A tyrosine flanked by two more tyrosines marked the binding site on this target, a NeuD/PglB/VioB family sugar acetyltransferase from Escherichia coli. All structures and binding outcomes described here were computed, and none came from an assay.

Target sequence: PILGNDISDIENKDNYYYFIGIGKTSTRKHYLNIIRKHNLRLINIIDKTAILSPNIILGDGIFIGKMCILNRDTRIHDAVVINTRSLIEHGNEIGCCSNISTNVVLNGDVSVGEETFVGSCTVVNGQLKLGSKSIIGSGSVVIRNIPSNVVVAGTPTRLIRGNE

Starting minibinder: GSKFVGFILLIPKDDDDDDDDDDQVILYVDEENGKLNATLKKKKKKKEKKVKPNAIYYLLSNDNGPKAILFNGITYDMISKFLQQ

Folding the sequences together gives this model.
Amino acid sequence: PILGNDISDIENKDNYYYFIGIGKTSTRKHYLNIIRKHNLRLINIIDKTAILSPNIILGDGIFIGKMCILNRDTRIHDAVVINTRSLIEHGNEIGCCSNISTNVVLNGDVSVGEETFVGSCTVVNGQLKLGSKSIIGSGSVVIRNIPSNVVVAGTPTRLIRGNE
Amino acid sequence: GSKFVGFILLIPKDDDDDDDDDDQVILYVDEENGKLNATLKKKKKKKEKKVKPNAIYYLLSNDNGPKAILFNGITYDMISKFLQQ
Repeated sequence: PILGNDISDIENKDNYYYFIGIGKTSTRKHYLNIIRKHNLRLINIIDKTAILSPNIILGDGIFIGKMCILNRDTRIHDAVVINTRSLIEHGNEIGCCSNISTNVVLNGDVSVGEETFVGSCTVVNGQLKLGSKSIIGSGSVVIRNIPSNVVVAGTPTRLIRGNE
Repeated sequence: GSKFVGFILLIPKDDDDDDDDDDQVILYVDEENGKLNATLKKKKKKKEKKVKPNAIYYLLSNDNGPKAILFNGITYDMISKFLQQ
């Protein structure tokens, strides 16, 4: 059956749990806002092979992929993607709708803003702050804080351009 | 042509589900023979059941705008792929 062109068109919206299967961070934020507007229920999707500390704090709408490891004192906000085989060390905080791609290592006490994409195979040194709406290219080594609204990449990361 | 950018997954609630917004709902997934096996679990009520989630695909706007398609069966690889940017 046809559900329409947008979530707002779904009949009997309150009869479902929802998950946003869209990778682009700004688009995921858009749909998250629609779901919140209609007071709809998001679910988390967690692969059976993921290893999570019992004391982590999860929001809703989160994806945690195969063989991910999330260590203690970590907070993951709504609609965050943590994709296959990523390691999220202790004390991390990852803002809404950010996308941690495959095989990423976030070392201890890293914070990531909202709507930030961390590309596959990136390693981030501990105690760094990654801003919002930024893109970190695959295979990067991050040794310094990353401001908001930038595209960076490399080993170590260098500015490529603004993100707009 | 149209570029297929992702999906919104809908999982029907049980008739006896309460509307406790504080009780997180988790879909634990496992993949066997290329098919997604899923267990819906409520954290506070400690209830669980096996489900087969349906998927709905939205195409990004093009000449005709986004469209919803009901899809029977979804795999881990499909979810993981659509979540890549």

The binder's first strand paired with the target backbone from Tyr17 to Gly21, and its second with Asn44 to Lys48. An acidic binder loop passed target Arg41, and a binder helix lay against target Phe63 and Lys66. Each round modified the reference, the best design up to then.

## Round 1

Together, p.Asp20Gln, p.Asp21Glu and p.Val29Ile improved predicted binding, and the design became the reference. Binder Ile29, in the second strand, kept valine's packing on target Ile45 and Asp47. Loop residue Gln20 retained a backbone hydrogen bond to target Arg41, which Glu21 only grazed. The clearest gains lay elsewhere: binder Asp19 formed a salt bridge with Arg41, and binder Lys42 hydrogen-bonded to target Tyr17. Thinning the loop's negative charge may have let Asp19 settle against the arginine.

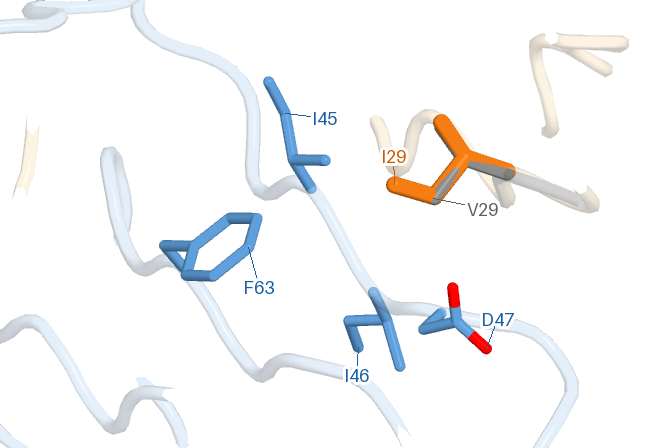
The p.Val29Ile substitution near target Ile45, Ile46, Asp47 and Phe63, with the old side chain gray, the new one orange and target residues blue. The close-ups each come from a single predicted structure, whose polar contacts are dashed; a bond that most other predictions lack is treated as absent in the text.

## Round 2

Predicted binding was unchanged by p.Val5Glu and p.Tyr28Gln, so the reference stood. Binder position 5 hardly reached target Gly21 and Ile22 with either side chain. In the second strand, Gln28 traded tyrosine's packing on target Ile46 for contact with Lys48, suggesting that the ring was dispensable.

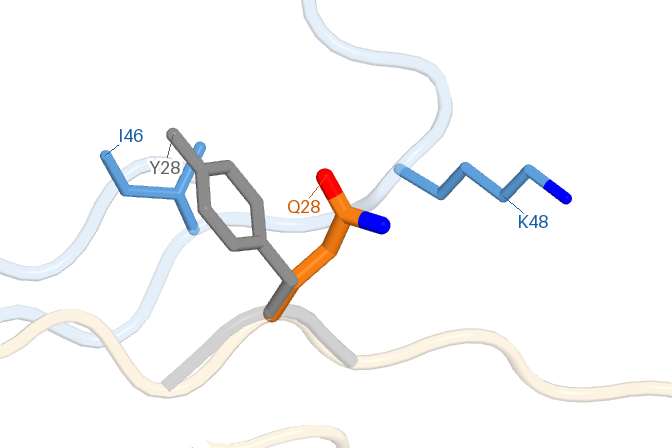
The p.Tyr28Gln substitution beside target Ile46 and Lys48.

## Round 3

With p.Gly6Leu, p.Lys42Ile and p.Leu70Val, the binder was predicted to bind more weakly and was dropped. Its new Leu6 reached target Ile22 and Tyr31, but nearby binder Ile8 lost target Ile20 and Tyr31, as though the leucine had crowded it out. Binder Ile42 could not reproduce lysine's hydrogen bond to target Tyr17, and the shorter Val70 lost packing on target Leu3 and a backbone bond to Pro1.

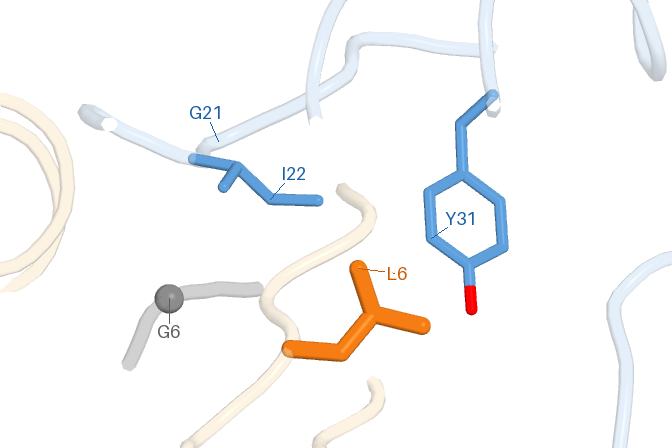
The p.Gly6Leu substitution near target Gly21, Ile22 and Tyr31.

## Round 4

The pair p.Lys13Gln and p.Gln24Asn reduced predicted binding and was not kept. Binder Gln13 preserved lysine's contacts with target Asp14 through Tyr17, and Asn24 still hydrogen-bonded to target Leu58, Gly59 and Asp60. However, binder Asp19 and Gln20 both let go of target Arg41, a possible indirect cause.

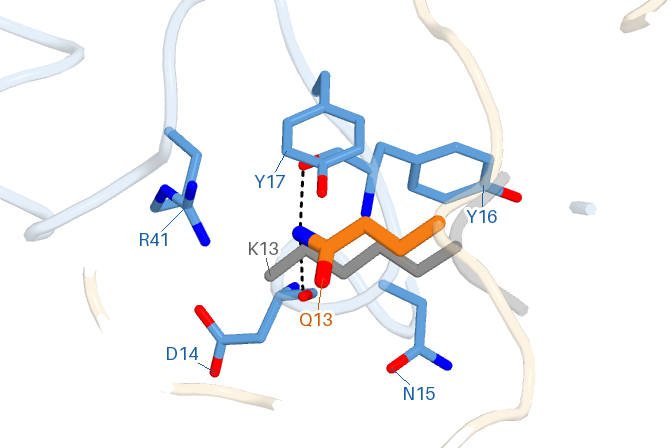
The p.Lys13Gln substitution among target Asp14, Asn15, Tyr16, Tyr17 and Arg41.

## Round 5

After p.Val5Tyr, p.Leu59Tyr and p.Pro66Ser, predicted binding stayed level and the reference remained. Binder Tyr5 was as peripheral as valine, and Tyr59 packed on target Tyr31 as leucine had. Binder Ser66 gained a backbone hydrogen bond to target Asn5, perhaps offsetting those lost with target Gly4 and Pro1.

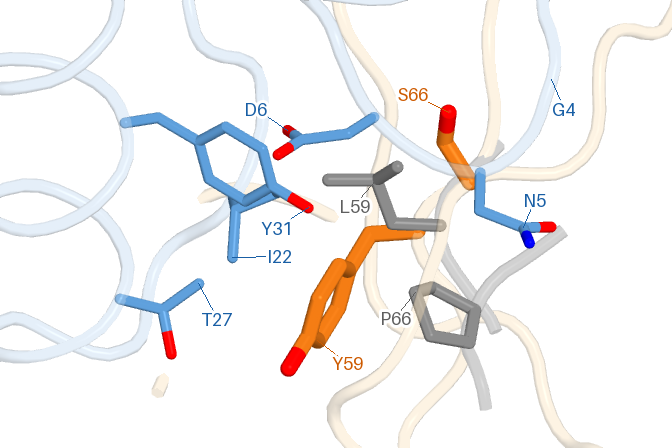
The p.Leu59Tyr and p.Pro66Ser substitutions near target Tyr31, Asn5 and Asp6.

## Round 6

Combining p.Gln20Asp, p.Val25Leu and p.Ser80Ala made no clear difference to predicted binding, and none was retained. Binder position 20 bonded to target Arg41 through its backbone, so either side chain served, casting doubt on charge as the explanation for round 1. Binder Leu25 added Arg41 to valine's packing on target Tyr17 and Ile43. In the helix, Ala80 lacked serine's hydroxyl bond to target Asn83.

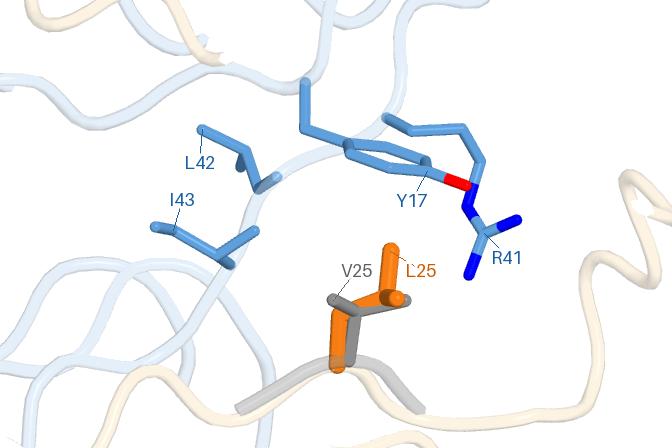
The p.Val25Leu substitution beside target Tyr17, Arg41 and Ile43.

## Round 7

A design carrying p.Leu10Phe and p.Lys13Asp was predicted to bind more weakly, leaving the reference in place. Binder Phe10 met target Ile10, Tyr16 and Tyr18, just as leucine had. The short Asp13 formed a salt bridge with target Arg41 but gave up lysine's packing on Asn15 and Tyr16 and its bond to Asp14. Binder Asp19, Gln20 and Asp23 all lost contacts with Arg41, suggesting competition for that arginine.

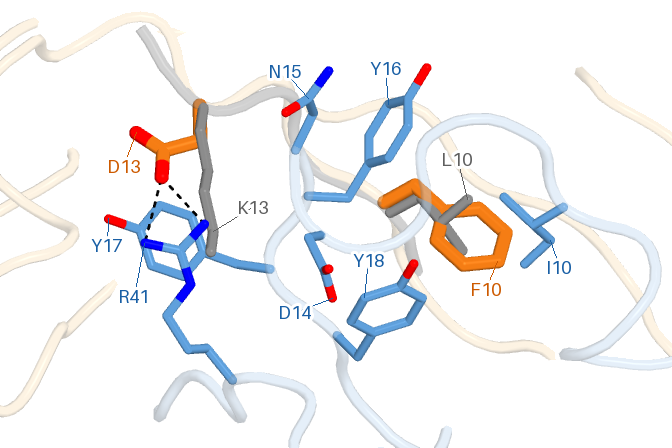
The p.Lys13Asp and p.Leu10Phe substitutions near target Ile10, Tyr16, Tyr18 and Arg41.

## Round 8

Predicted binding was reduced by p.Pro12Thr, p.Asp19His and p.Tyr76Trp, which were discarded. Binder Thr12 only brushed target Tyr16, where proline had packed, and His19 lost the salt bridge to target Arg41. In the helix, binder Tyr76 had lain against target Asp47, Phe63, Gly65 and Lys66, hydrogen-bonding to Thr84 and the Lys66 backbone. Tryptophan, bulkier and without a hydroxyl, made no lasting contact. Any of these losses could have mattered.

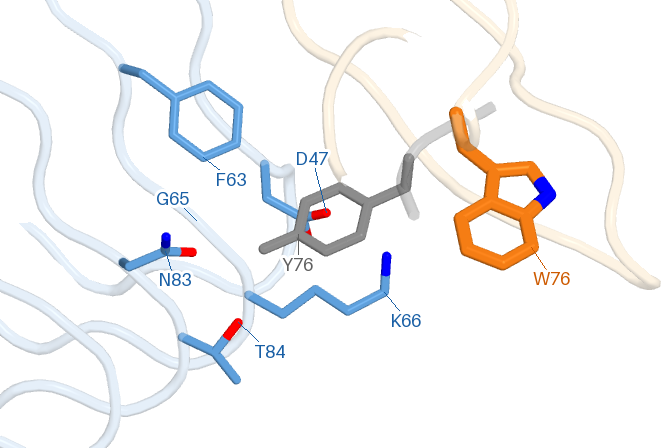
The p.Tyr76Trp substitution near target Asp47, Phe63, Lys66 and Thr84.

## Round 9

With p.Ser61Ile and p.Ser80Glu, the design was predicted to bind more tightly and replaced the reference. Binder Ser61, in the fifth strand, had made no stable contact, whereas isoleucine packed against the hydrophobic side chains of target Ile22 and Tyr31. Binder Glu80 exchanged hydrogen bonds with target Asn83 for a salt bridge to Lys66, while binder Tyr76 gained a hydrogen bond to target Asp47. Both substitutions suited their surroundings, but neither was tested alone.

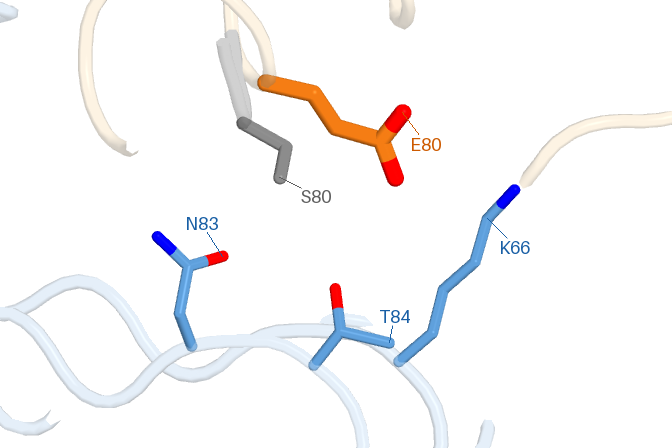
The p.Ser80Glu substitution near target Lys66, Asn83 and Thr84.

## Round 10

Pairing p.Val25Leu with p.Tyr28Gln left predicted binding unchanged, and the reference held. Binder Leu25 again reached target Arg41, and Gln28 again contacted target Lys48 instead of Ile46. Valine's backbone pairing with target Asn44 survived, which may explain why leucine was tolerated.

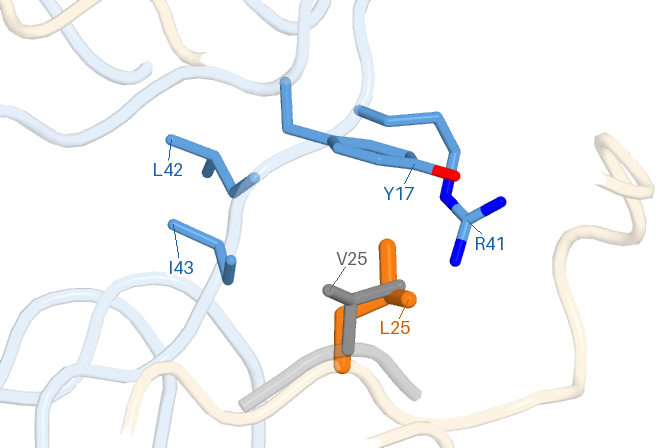
The p.Val25Leu substitution next to target Tyr17, Arg41 and Ile43.

## Round 11

Under p.Asp19Met, p.Glu21Tyr and p.Tyr76Asp, predicted binding fell sharply, and the design was set aside. The binder shifted on the target. Its Met19 packed on target Tyr17 and Ile43 but could not form the Arg41 salt bridge, while its Tyr21 reached target Asn44 and Leu58. Binder Gln24 lost its bonds to target Leu58 and Gly59. Binder Asp76 made no persistent contact, plausibly because it was short and repelled by target Asp47.

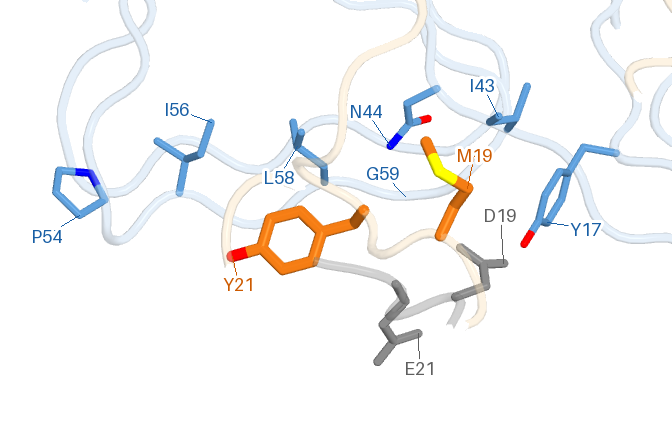
The p.Asp19Met and p.Glu21Tyr substitutions near target Tyr17, Ile43, Asn44 and Leu58, with the old binder laid onto the new pose.

## Round 12

The substitutions p.Leu10Met and p.Ile79Trp reduced predicted binding and went no further. Binder Met10 kept leucine's partners. Binder Trp79 spread from target Phe63 onto Phe19 and Ile45, yet binder Ile8, Ile61 and Tyr76 lost contacts with target Ile20, Ile22 and Asp47, respectively. The large ring may have disturbed the surrounding fit.

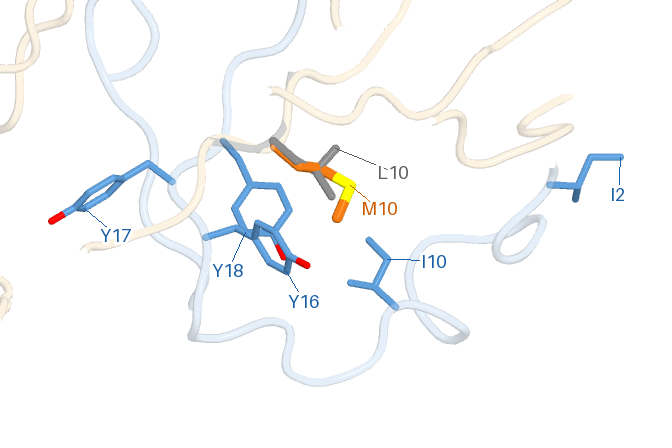
The p.Leu10Met substitution among target Ile10, Tyr16 and Tyr18.

## Round 13

Weaker binding was predicted for p.Ile26Thr with p.Tyr76Met, so neither was adopted. Binder Thr26 still touched target Asn44 and Ile46, though with a smaller, more polar side chain. Binder Met76 packed on target Asp47 and Phe63, but lost tyrosine's contact with Lys66 and had no hydroxyl to offer Asp47.

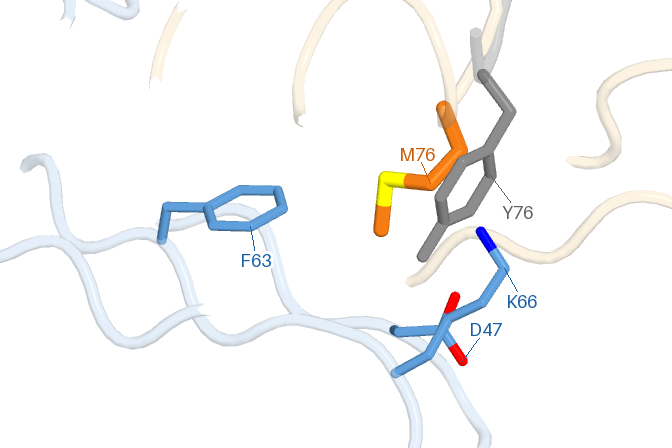
The p.Tyr76Met substitution beside target Asp47, Phe63 and Lys66.

## Round 14

Introducing p.Tyr28Ile and p.Thr39Leu left predicted binding about the same, and the reference stayed. Binder Ile28 touched both target Ile46 and Lys48, further evidence of a permissive position. Neither threonine nor leucine at binder position 39 engaged the target consistently.

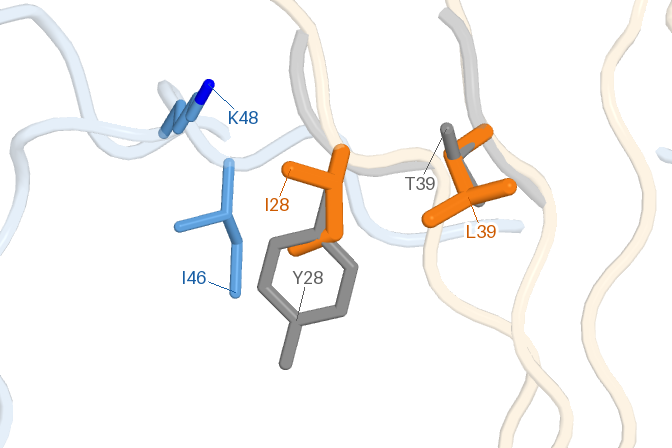
The p.Tyr28Ile and p.Thr39Leu substitutions, shown with target Ile46 and Lys48.

## Round 15

With p.Pro12Leu and p.Lys42Glu, predicted binding was reduced, and the design was not kept. Binder Leu12 packed on target Asn15 as well as Tyr16, and position 42 remained at the fringe of target Tyr17. These local contacts did not explain the decline, although the distant salt bridge from binder Glu80 to target Lys66 disappeared.

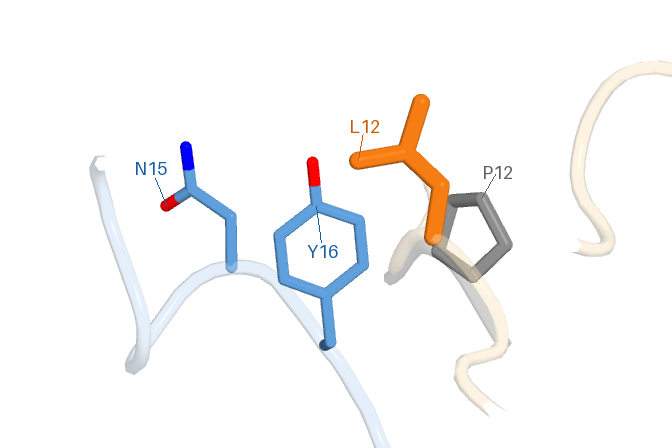
The p.Pro12Leu substitution beside target Asn15 and Tyr16.

## What the predictions favored

The best design came from round 9 and carried p.Asp20Gln, p.Asp21Glu, p.Val29Ile, p.Ser61Ile and p.Ser80Glu. It was predicted to bind far more tightly than the start, with a confidently modelled interface.

Final sequence: GSKFVGFILLIPKDDDDDDQEDDQVILYIDEENGKLNATLKKKKKKKEKKVKPNAIYYLLINDNGPKAILFNGITYDMIEKFLQQ

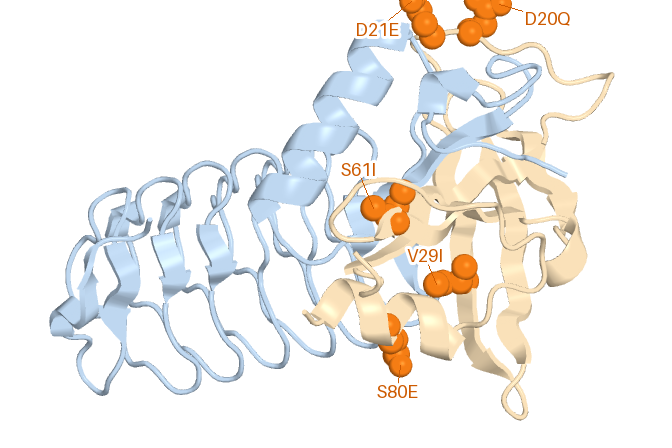
The final complex, with the target pale blue, the binder pale orange and side chains that differ from the start as orange spheres.

Substitutions always came in groups, so individual preferences remained inferences. The predictions favored two binder strands paired with target Tyr17 to Gly21 and Asn44 to Lys48, lined with hydrophobic residues such as Ile8, Leu10, Leu27 and Ile29. They also favored aliphatic packing by binder Ile61 on target Ile22 and Tyr31, and by binder Ile79 and Leu83 on target Phe63. The preferred polar contacts were acids at binder positions 19 and 80, facing target Arg41 and Lys66, and a tyrosine at binder position 76, bonding to target Asp47.

Binder positions 5, 28 and 39 tolerated the alternatives tried. The changes to avoid, judged by the company they kept in designs with reduced predicted binding, were added bulk at binder positions 6 and 79 and replacement of binder Leu10, Pro12, Lys13, Asp19 or Tyr76.